# Minibinder design against a TrkA-N domain protein

The target is a TrkA-N domain protein from Desulfatibacillum.

Target sequence: MAQIAVIGMNSFGFHVAKSLTKNGNEVLAMDQQEAIIDRIKTYVSKAVVADATDKTVLRELNMSQMDAVVLSLGSKLDASILVAMHLLDLNVKNIVAKAVSDDHVKILERIGVHKVVFLERDMGERIAASLQGVHIMDYLPIGKDLSIIEMSPLQEMHYKNLIELDFRNRYNCQVLAVRDTQTGLTLTPPEPTTSIEPHHVLTIMGAKDLIAKLSKKK

Starting binder: MSSNLSAAELAREARRKELFRQIKSVKKQMRELAKDDNEDNYAEFVALEVQLMVLVSQLQAVDAQ

Predicted structure:
């Protein structure tokens, strides 16, 4: 169970807040409009009428203690940027912001927002990947620069242990788990002496482009 | 031998295993949503991405101990 704030109860923010609560999180919903807060308050843990552009309000609502904050203020570009800067100043662990244009994406990324989502870009990329037979979900980044994938071991990895393979230095990634598909046993974390077999499935975390290169090798 | 792992080390291992299980569950849900992806499902998909970010952050914090 995580503590997550959602700022801006437009259609996107409203449904994100509901979905996060359904997934077992403690959700604080925030908007300036009382009528919208009245609608969401039966679906979330806490709902407040507040002005998120006021940094003192964000501090009083304990934004710095949240596991993540979701910004859905795209129609108000200046407010979106200002609130994002306040959350960064408060050292919020994970900031996810919805953008409404490519320029909005660039600004949010430039100031250091941890993840920027943009419907038109994201849906376009998914459609393009599907037409090429690529399963985009296996390569989606987690936050700014990390990705997690599952893959079969490359032939060069067969019958070697994690010490011999040295994933951190050779591939610049970390092996999170090894699953044996014959027994169903999952080792997490795997022992350094765990031998990698052809019937294993590796769960790997690392830089997005390095993970993408690794997953495409034969 | 049970004395080889402290109570703190056993608790850390249990938390790491649970976090990994939740990460796998979230990724499975995201794959299912992607099969019939549309604008109505976009918010639900982003909610799962947020949850995944939080879980990865927690896993990294456990591994840093």
């Amino acid at each position: 169970m995580a503590q997550i704030a959602v700022i801006g109860m437009n259609s996107f923010g409203f449904h994100v807040a509901k979905s996060l609560t359904k997934n077992g999180n403690e959700v604080l919903a925030m908007d300036q409009q009382e009528a919208i807060i009245d609608r969401i308050k039966t679906y979330v843990s806490k709902a407040v009428v507040a002005d998120a552009t006021d940094k003192t309000v964000l501090r009083e609502l304990n934004m710095s203690q949240m596991d993540a904050v979701v910004l859905s203020l795209g129609s108000k570009l200046d407010a979106s940027i200002l609130v994002a800067m306040h959350l960064l100043d408060l050292n919020v662990k994970n900031i996810v912001a919805k953008a409404v244009s490519d320029d909005h994406v660039k600004i949010l990324e430039r100031i250091g927002v941890h993840k920027v989502v943009f419907l038109e870009r994201d849906m376009g990329e998914r459609i393009a990947a599907s037409l090429q037979g690529v399963h985009i979900m296996d390569y989606l980044p987690i936050g700014k620069d990390l990705s997690i994938i599952e893959m079969s071991p490359l032939q060069e990895m067969h019958y070697k242990n994690l010490i011999e393979l040295d994933f951190r230095n050779r591939y610049n990634c970390q092996v999170l788990a090894v699953r044996d598909t014959q027994t169903g046993l999952t080792l997490t974390p795997p022992e350094p002496t765990t031998s990698i077999e052809p019937h294993h499935v590796l769960t790997i975390m690392g830089a997005k482009d390095l993970i993408a290169k690794l997953s495409k090798k034969k | 031998m049970s004395s080889n792992l402290s109570a703190a080390e056993l608790a850390r291992e249990a938390r790491r295993k649970e976090l990994f299980r939740q990460i796998k569950s979230v990724k499975k849900q995201m794959r299912e949503l992607a099969k019939d992806d549309n604008e109505d499902n976009y918010a639900e998909f982003v909610a799962l991405e947020v949850q995944l970010m939080v879980l990865v952050s927690q896993l990294q914090a456990v591994d840093a101990q």

All structures and outcomes described here are computed predictions, not experimental measurements.

Step 1. With R16E/E49F, the binder is predicted to bind far less readily, and no reliable pose emerges. In the starting design, Arg16 hydrogen-bonds to the target's Thr188, and Glu49 forms a salt bridge with the target's Lys115. Phenylalanine cannot pair with that charge, although either swap could be responsible.

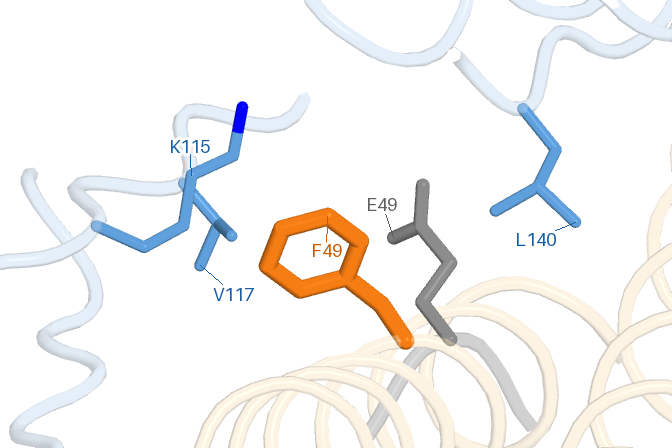
E49F beside target Lys115, Val117 and Leu140, with the old side chain gray, the new one orange and target residues blue. In every panel, a dashed line is a polar contact in that particular model; some don't hold up in repeat predictions, and the text doesn't count them.

Step 2. In the N38V/F45Y/M53H/L59V variant, the modelled hold on the target is much weaker. Met53 lies against the target's Asn94, Val96, Lys115, Ile142 and Gly143, whereas the more polar histidine keeps only Lys115. Tyr45 loses target Met137, and Val59 loses target Leu176. Val38 gains packing, but apparently too little to compensate.

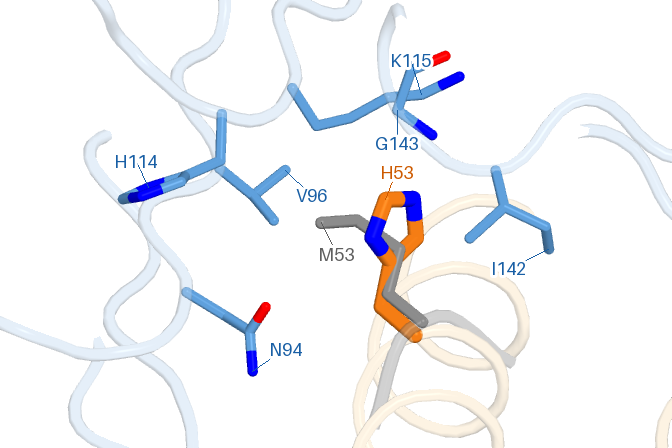
M53H with target Asn94, Val96, Lys115 and Ile142.

Step 3. The V50Y/V54K variant loses much of its predicted affinity and has no dependable pose. The binder's Val50 sits among the target's Ile4, Leu20, Val70 and Val96, a hydrophobic pocket probably too tight for tyrosine. Lys54 might have paired with target Asp67, but its effect cannot be separated.

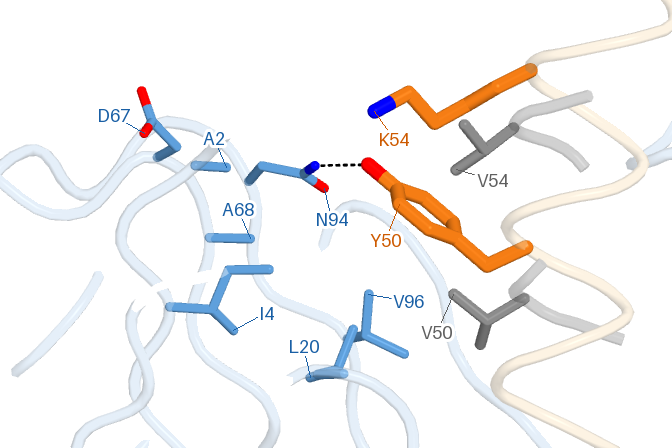
V50Y/V54K with target Ile4, Leu20, Asp67 and Val96.

Step 4. Relative to the current lead, still the starting design, D37H/A47V is predicted to disfavor complex formation strongly, leaving the pose uncertain. The binder's loop gives up the Asp37 salt bridge to target Arg126. In the second helix, Ala47 fits against the target's Val16, Ser19 and Leu20, where branched valine may lack room.

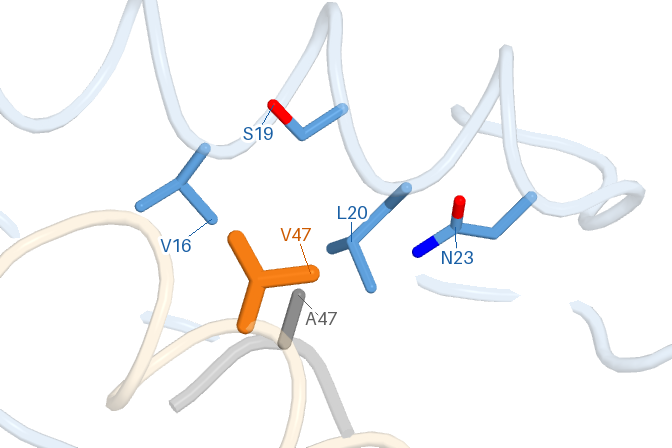
A47V with target Val16, Ser19 and Leu20.

Step 5. The F20M/V50A variant is expected to bind far less avidly than the current lead, again without a trustworthy pose. Methionine replaces a ring that rests on the target's Leu176, Ala177, Thr188 and Thr203, and alanine probably underfills the Val50 pocket. Together with step 3, this suggests that size matters at binder position 50.

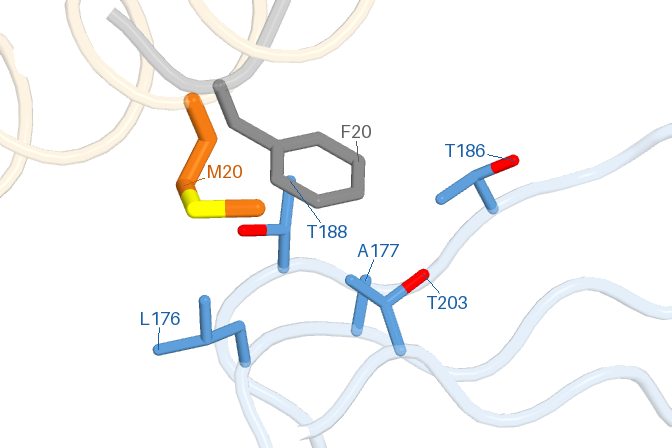
F20M with target Leu176, Ala177, Thr188 and Thr203.

Step 6. Think of R16L/F20W/M30L/Q60W as a predicted downgrade to binding. The bulky Trp20 meets the target's Ile136, Asp138 and Tyr139 instead of the patch Phe20 covers. Leu16 loses the hydrogen bond to target Thr188, and Leu30 loses target Leu140. Trp60 reaches target Ala212, evidently without offsetting these changes.

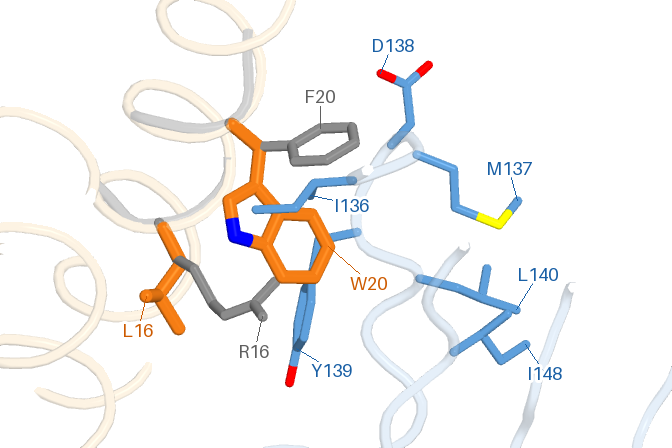
F20W/R16L near target Ile136, Asp138 and Tyr139, with the old binder laid onto the new pose.

Step 7. With K27F/Q51M, the binder is predicted to bind more readily, and this variant becomes the current lead. Lys27 only grazes the target, whereas phenylalanine settles against its Leu140, Ile148, Glu150 and Thr203. Met51 trades a hydrogen bond to target Asn23 for packing on both Asn23 and Leu20. Although the binder's Phe20 loses some contacts, either swap may help by burying more nonpolar surface.

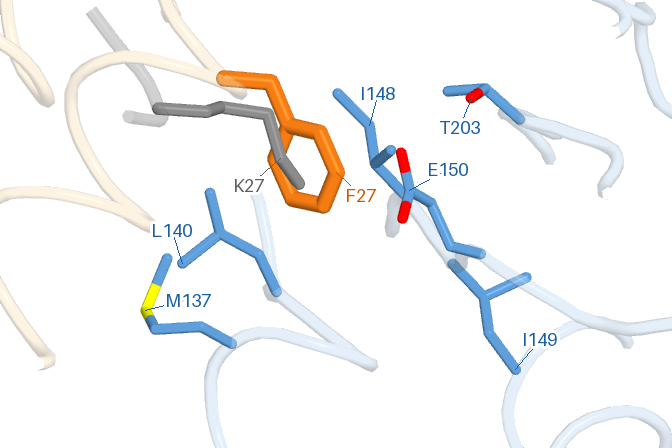
K27F with target Leu140, Ile148, Glu150 and Thr203.

Step 8. In the F27Y/R31K/Y42F/E49R variant, the computed hold is weaker. Tyr27 keeps the contacts of Phe27, and Lys31 keeps the salt bridges to target Asp138 and Glu150, so the likelier costs lie elsewhere. Phe42 lacks the hydroxyl and loses Tyr42's hydrogen bonds to the target's Asp122 and the backbone of Phe118 and Leu119. Arg49 confronts target Lys115 with a like charge.

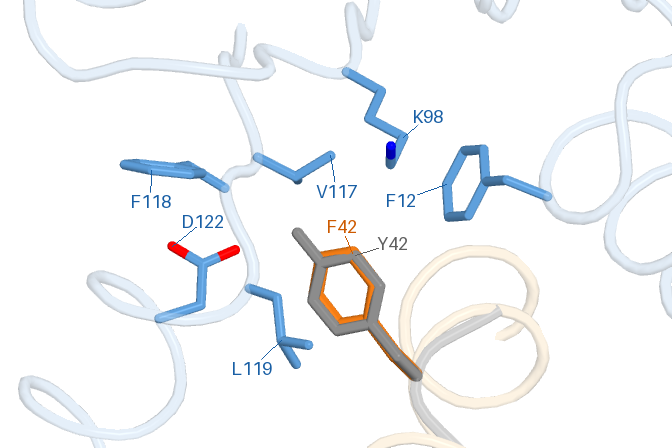
Y42F with target Phe12, Phe118, Leu119 and Asp122.

Step 9. The F20I/F27Y/N38S/L52F variant gains predicted affinity and becomes the current lead. Tyr27 now lies against the target's Met137, Ile142 and Leu176, while the smaller Ile20 keeps only target Gln174. Phe52 presents a broader face to target Ile142 and Ile148, and Ser38 makes little contact. The binder's Glu13 gains a salt bridge to target Arg168, and its Ile23 reaches target Met205. The benefit may come from this resettling of the first helix, but no swap can be credited alone.

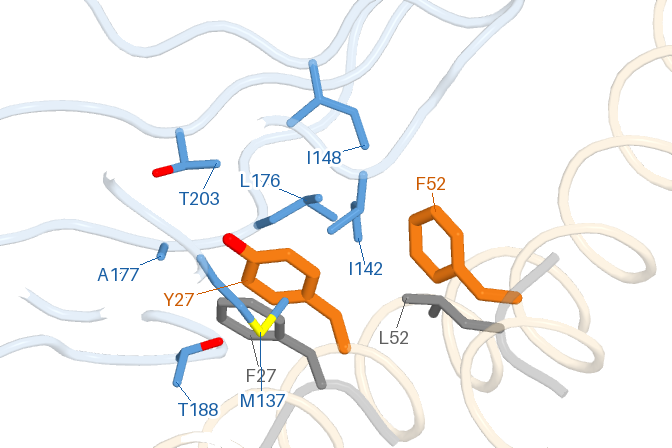
F27Y/L52F with target Met137, Ile142, Ile148 and Leu176.

Step 10. Relative to the current lead, D36T/E49D is predicted to disfavor complex formation strongly. Thr36 loses the backbone hydrogen bond that Asp36 makes to target Arg126. Asp49 still pairs with target Lys115, but the first helix loses contacts with target Arg168, Gln174 and Met205. The shorter acid or the altered loop may shift the binder, though the local contacts do not explain so large a drop.

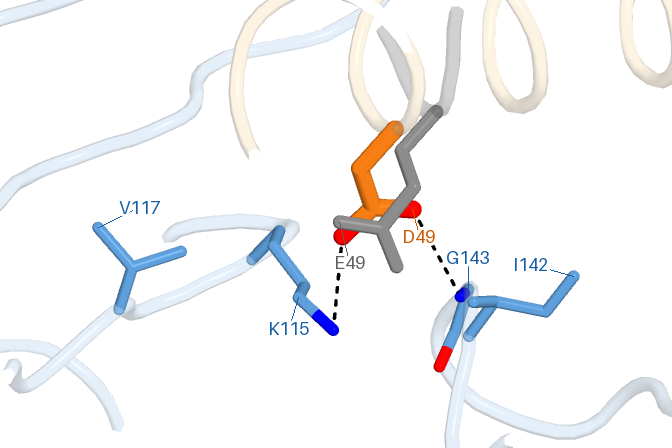
E49D with target Lys115, Val117 and Ile142.

Step 11. The I20T/Q58R variant is expected to bind about as well as the current lead, and is not carried forward. Arg58 adds a salt bridge to target Asp67 and a hydrogen bond to the backbone of target Met1, while Thr20 largely withdraws from target Gln174. The effects may cancel, or both may be small.

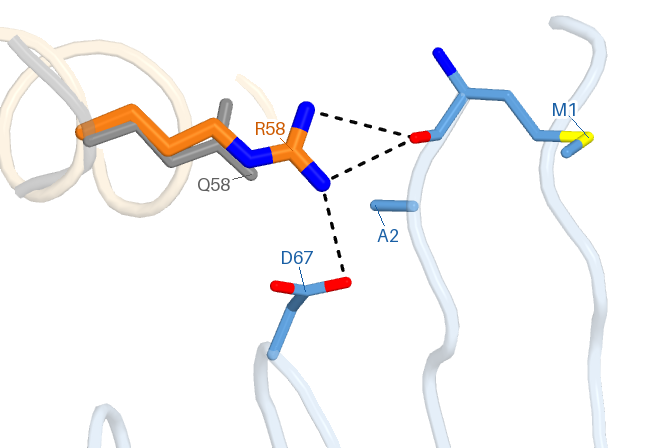
Q58R with target Met1, Ala2 and Asp67.

Step 12. Think of R16D/R31K/L48Q/E49R as a major predicted downgrade, with no convincing pose. Arg49 again replaces the acid that pairs with target Lys115, and lysine replaces an Arg31 that engages the target's His135, Met137, Asp138 and Thr188. Leu48 has little contact to lose. Asp16 might be expected to suit nearby target Arg168, yet it does not rescue the combination.

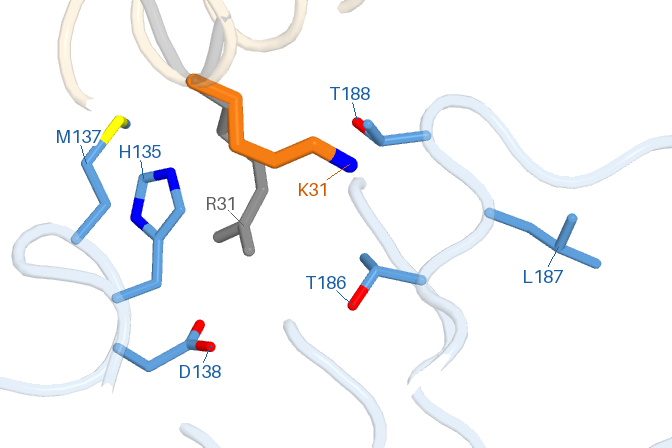
R31K near target His135, Met137, Asp138 and Thr188, with the variant laid onto the earlier design's pose.

Step 13. With E39K/V46A/A47S/S57T, the binder is predicted to bind far less readily. Ala46 keeps target Phe12 but no longer reaches Val117, and Lys39 loses target Met123. Ser47 and Thr57 form hydrogen bonds to target Ser19 and Asn94, respectively. These apparently cannot repay the lost packing and the loss of the binder's Arg31 salt bridge to target Asp138.

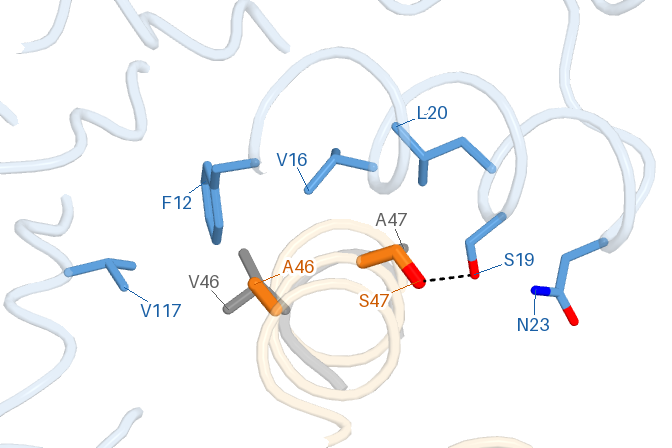
A47S/V46A with target Phe12, Ser19, Leu20 and Val117.

Step 14. In the E13Q/Q29H/M51T/F52V variant, the modelled hold is much weaker. Neutral Gln13 loses the salt bridge to target Arg168, and His29 makes no lasting contact. Thr51 only brushes the target's Leu20 and Asn23, while Val52 keeps its Ile142 but loses Ile148. Both side chains seem too short to cover these surfaces.

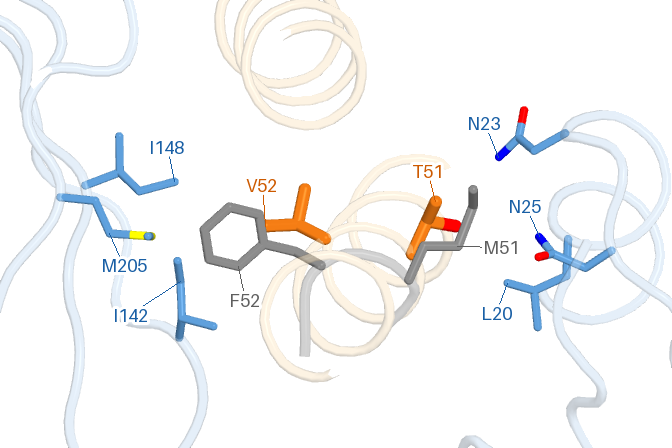
M51T/F52V with target Leu20, Asn23, Ile142 and Ile148.

Step 15. The R16S/K28Q/R31K/Y42D variant loses predicted affinity. Asp42 gains a salt bridge to target Arg126 but gives up tyrosine's hydrogen bonds and its packing on target Phe12, probably a poor exchange. Ser16 and Gln28 lose their contacts with target Arg168 and Thr188, respectively. Lys31 pairs with target Glu150 instead of Asp138.

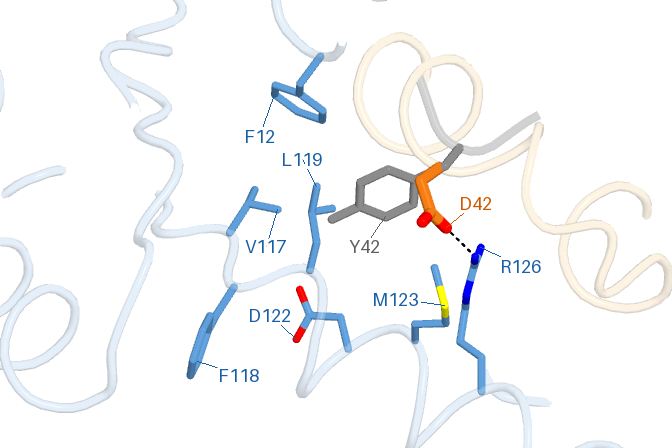
Y42D with target Phe12, Leu119, Asp122 and Arg126.

Step 16. Relative to the current lead, E13T/E39Q/Y42L/L48F is predicted to disfavor complex formation. Of Tyr42's partners, leucine retains only target Met123, suggesting that hydrophobicity alone is insufficient here. Thr13 loses the salt bridge to target Arg168, and Gln39 slips off target Met123. Phe48 gains packing on target Asn23, apparently too little in return.

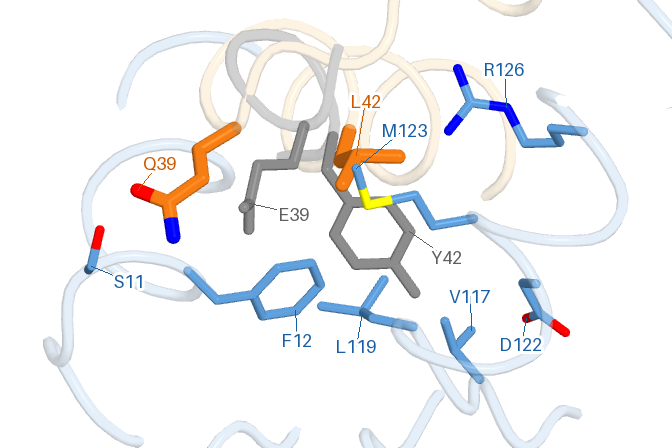
Y42L/E39Q with target Phe12, Leu119, Asp122 and Met123.

The best design overall comes from step 9. It differs from the start by F20I/K27Y/N38S/Q51M/L52F and is predicted to bind far better, with a confidently modelled interface.

Final binder: MSSNLSAAELAREARRKELIRQIKSVYKQMRELAKDDSEDNYAEFVALEVMFMVLVSQLQAVDAQ

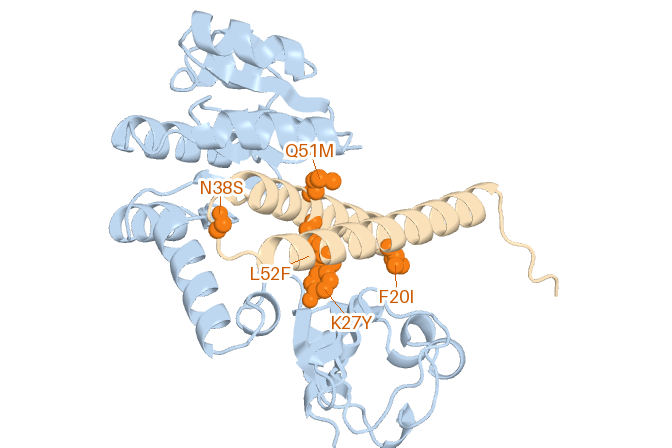
The final complex, with the target pale blue, the binder pale orange and side chains that differ from the start as orange spheres.

Because swaps always come in groups, the preferences at single positions are inferences. The predictions favor a closely fitted second helix: small Ala47 against the target's Ser19 and Leu20, Val46 against its Phe12 and Val117, and Val50 in the pocket formed by its Ile4, Leu20, Val70 and Val96. Around these, they favor long or aromatic side chains, with Met51 on target Leu20, Phe52 on target Ile142 and Ile148, and Met53 on target Val96. On the first helix, an aromatic residue at position 27 suits the nonpolar surface around target Met137.

The favored polar anchors are Tyr42, which supplies both ring packing and hydrogen bonds around target Asp122, and the binder's Glu49, Arg31 and Glu13, paired with the target's Lys115, Asp138 and Arg168, respectively. Arg16 and the loop aspartates at 36 and 37, near target Arg126, also seem worth keeping. The predictions argue against resizing binder positions 46, 47 and 50, replacing Tyr42, placing a positive charge opposite target Lys115, and trading hydrophobic packing for an isolated hydrogen bond or salt bridge.